# A nanobody against a phenylalanine-centred site on a DUF4364 protein

A phenylalanine, set in a helix beside a tyrosine and just beyond a loop aspartate, marked this site on a DUF4364 family protein from a Clostridiaceae bacterium. The binder was a nanobody (VHH). All structures and changes in binding described here were computed, and none was measured in the laboratory.

Target sequence: MSNSQLPNAKLIILYILQKLPGISATDLMKQSIDSLYMDYFMFSQAKDELLRDHLMIESVRKGETRKNASGHPVALCDITPEGQSVLNRLLPTLPTAALSYLTAEASKSVINIKKSTEIRAYFEPDADGHYNVHMILKEGERIVANITLNAPTERIAEQMCTRWKSATSDIYATLINQLSEST

Starting nanobody: QVQLVESGGGLVQTGDSLRLSCAASGRTFSRSTAGWFRQAPGKERELVAAINWSTGSSYYADFAKGRFTISRDNAKNMLYLRMSSLKPEDTAVYYCAADVKERIGGRGKLILYWGQGTQVTVSS

Numbering runs sequentially along each chain rather than following an antibody scheme. In the starting model, the target's Phe41 was surrounded by nanobody residues Thr33, Phe37, Leu47, Ala50, Ala97, Asp99 and Leu112. The neighbouring target Tyr40 lay against the nanobody's Phe37, Leu112 and Trp114, while target Asp39 formed a hydrogen bond with Thr33 of CDR1.

Every replacement was made in the nanobody, and each trial was compared with the parent sequence, meaning the best design up to that point.

## Trial 1: Ala34Gln/Ala50Phe/Ala97Leu/Leu112Met

With Ala34Gln/Ala50Phe/Ala97Leu/Leu112Met in place, predicted binding was weaker than for the parent sequence. Ala50 in CDR2 and Ala97 and Leu112 in CDR3 had rested against target Phe41, which Ala34 in CDR1 only grazed. The variant could not be placed reliably. Enlarging three alanines around one ring may have crowded it, but no single replacement could be blamed.

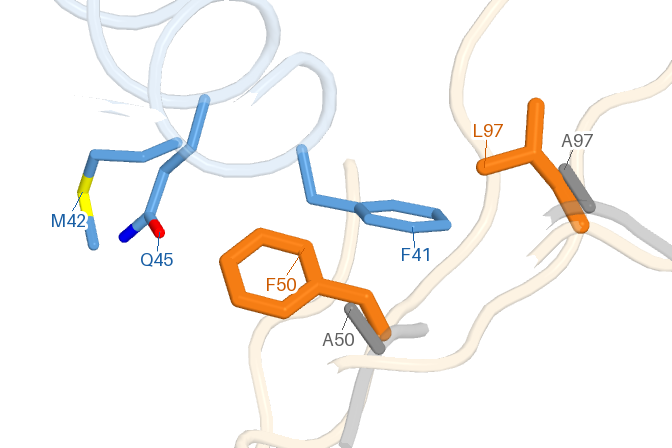
Ala50Phe and Ala97Leu beside target Phe41, Met42 and Gln45, with old side chains gray, new ones orange and target residues blue. In every panel, a dashed line is a polar contact in that particular model; the text follows the consensus of the predictions, so the two can differ.

## Trial 2: Ser57Asn/Tyr59His/Ala98Ile/Asp99Ser

The Ser57Asn/Tyr59His/Ala98Ile/Asp99Ser change was predicted to hurt binding. Tyr59 in CDR2 had leaned on target Gln45, and Asp99 in CDR3 had hydrogen-bonded to the backbone of target Tyr40, despite lying near the like-charged Asp39. Ser57 and Ala98 had been marginal contacts. No dependable complex emerged, leaving the four effects unresolved.

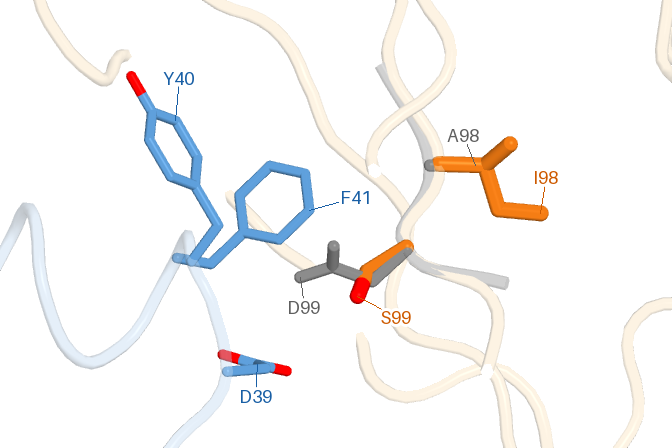
Asp99Ser and Ala98Ile, overlaid on the parent's pose, with target Asp39, Tyr40 and Phe41.

## Trial 3: Thr55Gly/Arg107Lys

The Thr55Gly/Arg107Lys variant was predicted to bind more loosely than its parent. Thr55 in CDR2 had no steady partner, and Arg107 in CDR3 merely brushed target Asp34. The variant's position was uncertain, and these slight contacts did not explain the loss.

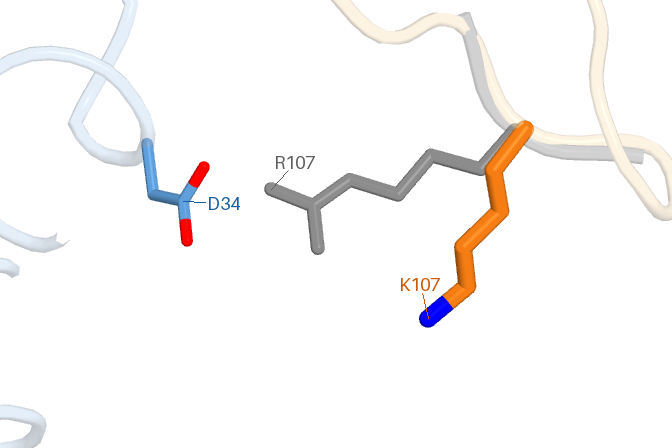
Arg107Lys, overlaid on the parent's pose, with target Asp34.

## Trial 4: Ser57Phe/Ala98Leu

With Ser57Phe/Ala98Leu, modelled binding was weaker than for the parent sequence. The original small residues had only skimmed the target, Ser57 at Met1 and Ala98 at Phe41. Their larger, hydrophobic successors gave no trustworthy arrangement from which to read a cause.

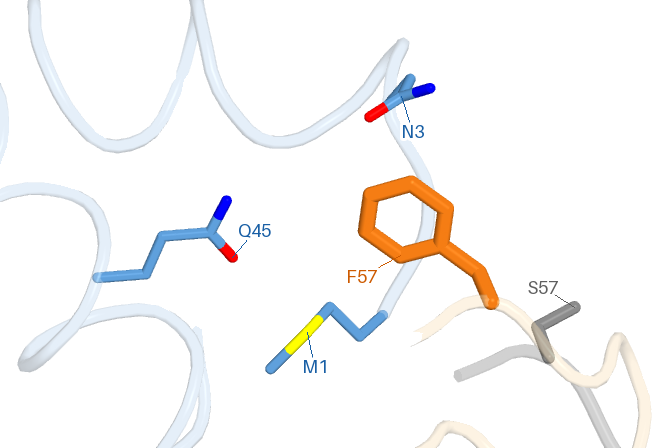
Ser57Phe with target Met1, Asn3 and Gln45.

## Trial 5: Gly108Leu

The Gly108Leu change was predicted to help binding, and it was carried forward. Gly108 in CDR3 had made no lasting contact, whereas the leucine lightly touched Leu36 in a target loop. So modest a hydrophobic contact may not have been the whole reason, since replacing glycine also restricts a loop's flexibility.

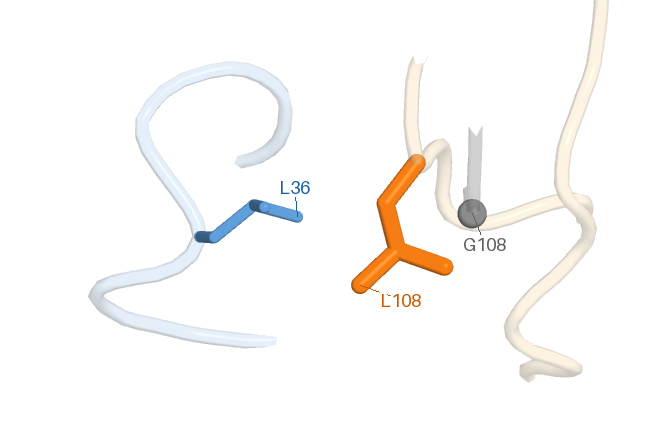
Gly108Leu with target Leu36.

## Trial 6: Thr33Leu/Tyr59Ser

The Thr33Leu/Tyr59Ser variant was expected to bind far more loosely than its parent. Thr33 had both hydrogen-bonded to target Asp39 and pressed against Phe41, while Tyr59 had covered target Gln45. Leucine has no hydroxyl and serine no ring, so either loss could have mattered. The model settled on no credible complex.

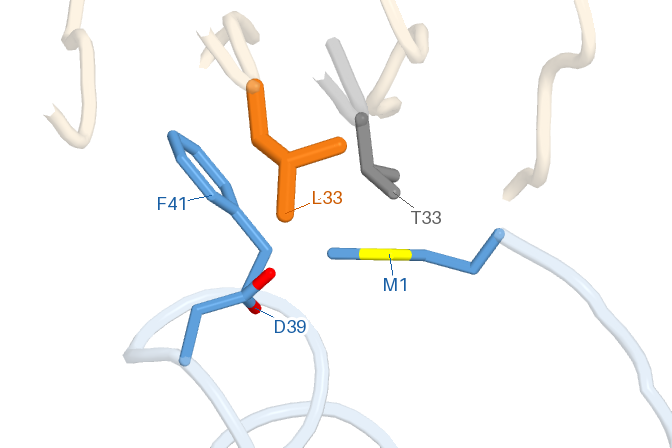
Thr33Leu with target Met1, Asp39 and Phe41.

## Trial 7: Ala50Tyr/Asp99Ser

With Ala50Tyr/Asp99Ser in place, predicted binding was stronger, and the variant became the parent sequence. Tyr50 retained the alanine's contact with target Phe41 and added a hydrogen bond to Gln45. Ser99 gave up the bond to the target's Tyr40 backbone but stayed against Asp39 and Phe41, now without a repelling negative charge.

Both replacements made chemical sense, although their contributions were not separated. Asp99Ser had also appeared in trial 2, so its value could not be judged apart from its companions.

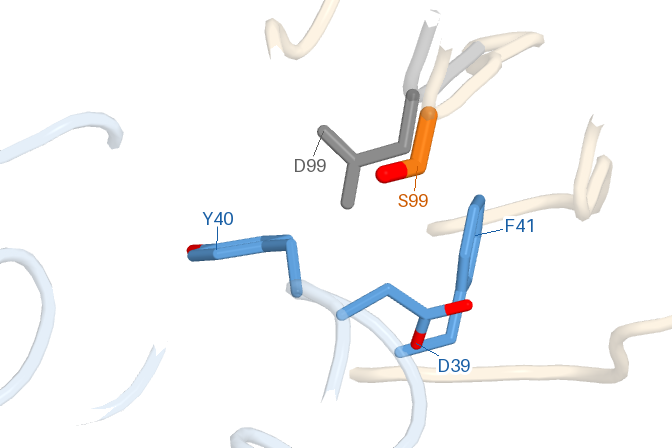
Asp99Ser with target Asp39, Tyr40 and Phe41.

## Trial 8: Thr33Ile

The Thr33Ile change was predicted to hurt binding severely, and the nanobody no longer had a well-defined position. Isoleucine keeps threonine's branched shape but exchanges its hydroxyl for a larger hydrocarbon group. Together with trial 6, this single replacement suggested that target Asp39 needed a compact hydrogen-bonding partner here.

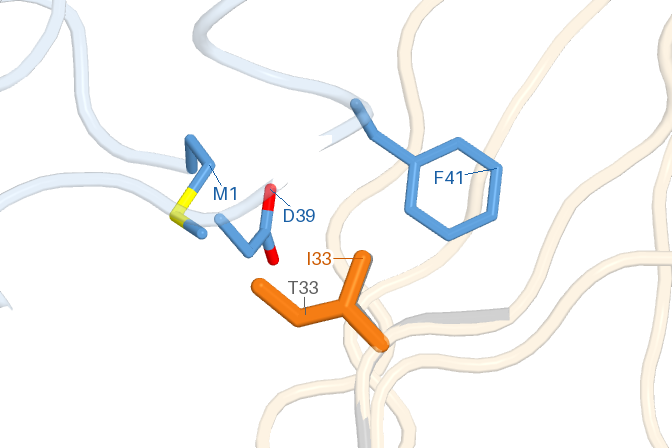
Thr33Ile, overlaid on the parent's pose, with target Met1, Asp39 and Phe41.

## Trial 9: Ala34Met/Tyr59Ser/Arg107Lys/Ile111Thr

The Ala34Met/Tyr59Ser/Arg107Lys/Ile111Thr variant was predicted to bind more tightly than its parent, and all four replacements were kept. Met34 grazed target Phe41 as alanine had, and CDR3 positions 107 and 111 had no steady partners before or after. Ser59 made less contact with target Gln45, and framework Leu47 lost its packing against Phe41.

The contacts did not account for the gain. They did indicate that the Tyr59 ring was dispensable, at least with Tyr50 present.

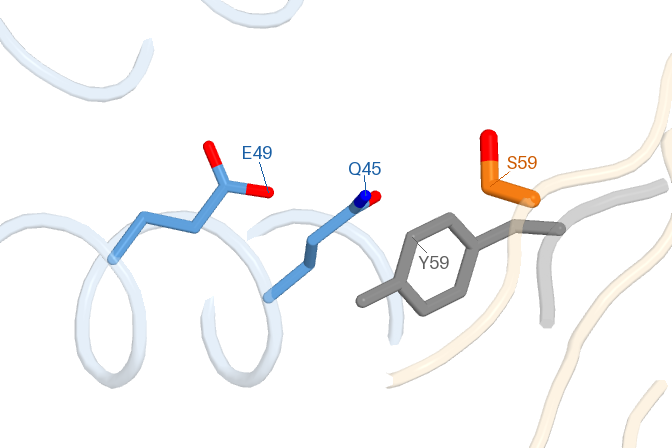
Tyr59Ser with target Gln45 and Glu49.

## Trial 10: Tyr50Ile/Ala97Val/Leu110Val/Leu112Gln

With Tyr50Ile/Ala97Val/Leu110Val/Leu112Gln, computed binding was far weaker than for the parent sequence, and the docking was unreliable. The replacements removed the hydroxyl that bonded to target Gln45, added bulk beside Phe41, shortened the side chain lying on target Ile33, Leu36 and Asp39, and put a polar amide beside Tyr40. Any of these could have contributed.

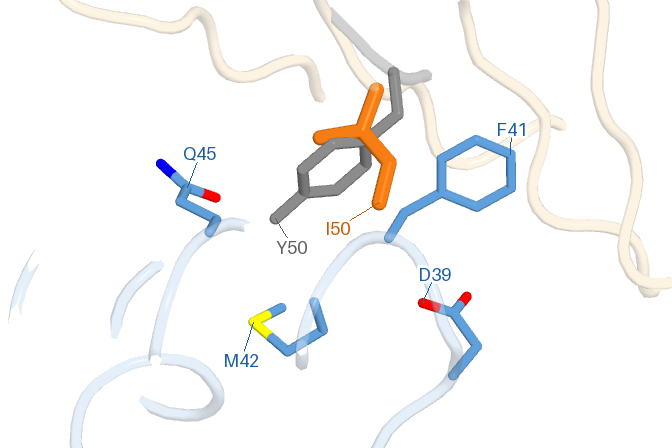
Tyr50Ile, overlaid on the parent's pose, with target Asp39, Phe41, Met42 and Gln45.

## Trial 11: Thr33Ile/Gly35Thr/Ser99Tyr/Lys109Arg

The Thr33Ile/Gly35Thr/Ser99Tyr/Lys109Arg change was predicted to hurt binding greatly. No convincing complex formed in the model. Gly35 and Ser99 had both been small neighbours of target Phe41, and Lys109 had just reached target Leu36. Because Thr33Ile had been so damaging alone, the result said little about the other three.

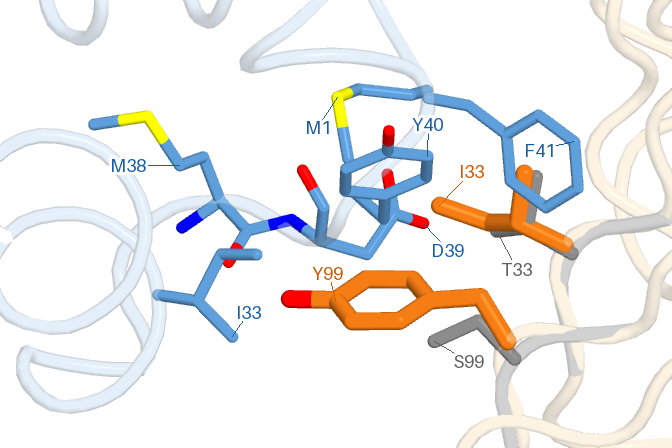
Ser99Tyr and Thr33Ile, overlaid on the parent's pose, with target Met1, Ile33 and Met38 through Phe41.

## Trial 12: Leu110Phe/Leu112Met

The Leu110Phe/Leu112Met variant was predicted to bind more tightly, and it became the parent sequence. Phe110 kept the leucine's contacts with target Ile33, Leu36 and Asp39 and extended to Met38. Met112 touched both target Tyr40 and Phe41, where the parent's leucine had reached only Tyr40. Nearby, Ser99 gained a hydrogen bond to target Asp39, while the nanobody's Thr33 lost its packing against that residue but kept its hydrogen bond.

A broad ring and a flexible chain plausibly covered this hydrophobic surface more fully, though the credit belonged to the pair.

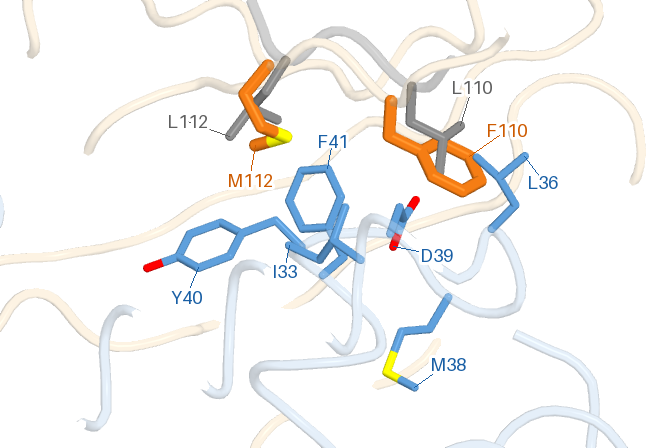
Leu110Phe and Leu112Met with target Ile33, Leu36 and Met38 through Phe41.

## Trial 13: Ser57Gly/Ser59Glu

With Ser57Gly/Ser59Glu in place, predicted binding was about the same, and the parent sequence was retained. Position 57 had no steady contact either way. Glu59 formed hydrogen bonds to target Asn3 and Gln45, where serine had scarcely reached Gln45. Such bonds may only have repaid the cost of displacing water.

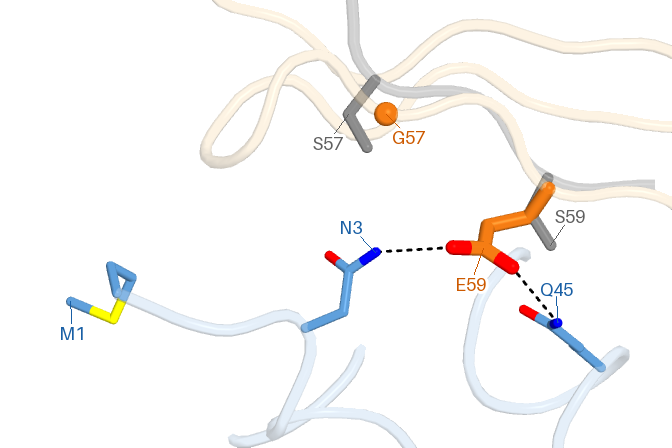
Ser59Glu and Ser57Gly with target Met1, Asn3 and Gln45.

## Trial 14: Ala98Phe

The Ala98Phe change was predicted to be neutral for binding and was not kept. The phenylalanine touched target Phe41 as faintly as alanine had, suggesting that its ring pointed away from the interface. Bulk at position 98 was therefore a doubtful explanation for trials 2 and 4.

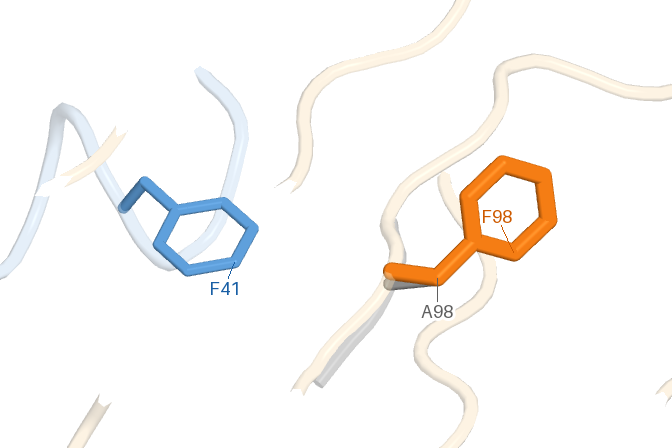
Ala98Phe with target Phe41.

## Trial 15: Gly35His/Ser59Glu

The Gly35His/Ser59Glu variant was expected to bind far more loosely than its parent, and its placement was unresolved. Since Glu59 had been tolerated in trial 13, suspicion fell on His35. Gly35 in CDR1 lay just within reach of target Phe41, and a side chain there may have taken space that the ring needed.

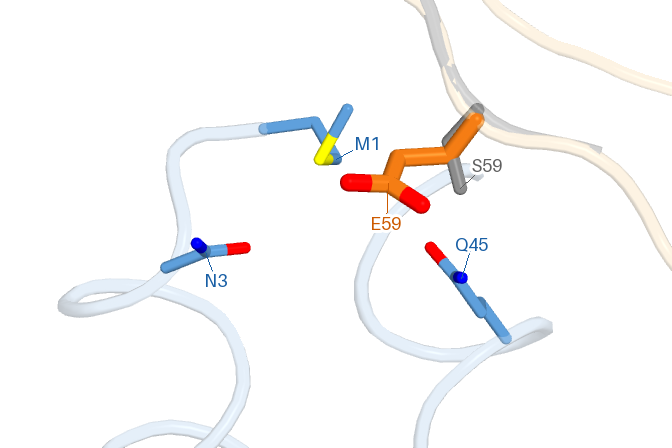
Ser59Glu, overlaid on the parent's pose, with target Met1, Asn3 and Gln45.

## The final design

The best design came from trial 12 and carried Ala34Met/Ala50Tyr/Tyr59Ser/Asp99Ser/Arg107Lys/Gly108Leu/Leu110Phe/Ile111Thr/Leu112Met. Its interface was modelled with confidence, and its predicted binding was far stronger than that of the starting nanobody.

Final nanobody: QVQLVESGGGLVQTGDSLRLSCAASGRTFSRSTMGWFRQAPGKERELVAYINWSTGSSSYADFAKGRFTISRDNAKNMLYLRMSSLKPEDTAVYYCAASVKERIGGKLKFTMYWGQGTQVTVSS

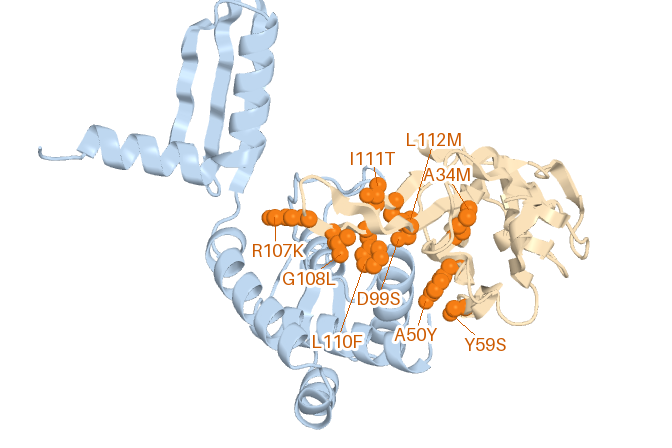
The final complex, with the target pale blue, the nanobody pale orange and side chains that differ from the start as orange spheres.

## What the target wants from a binder

The predictions favored a close enclosure of target Phe41 and Tyr40, built from the nanobody's Phe37, Leu47, Tyr50, Ala97, Met112 and Trp114. Tyrosine suited position 50 by combining ring contact with a hydrogen bond to target Gln45. At position 110, a large hydrophobic side chain spanned target Ile33, Leu36 and Met38, with Leu108 helping at the edge.

Beside target Asp39, the models favored small, uncharged hydroxyl residues: Ser99 and, on the clearest evidence, Thr33. Framework Glu44 hydrogen-bonded to target Asn68, Ser70 and His72, and Asp62 formed a salt bridge with target Arg52, but neither was varied.

The main thing to avoid was a purely hydrophobic residue at nanobody position 33. Enlarging Gly35 or Ala97 also accompanied predicted losses, though only in combined replacements. Extra hydrogen bonds from position 59 and extra bulk at position 98 brought no predicted benefit.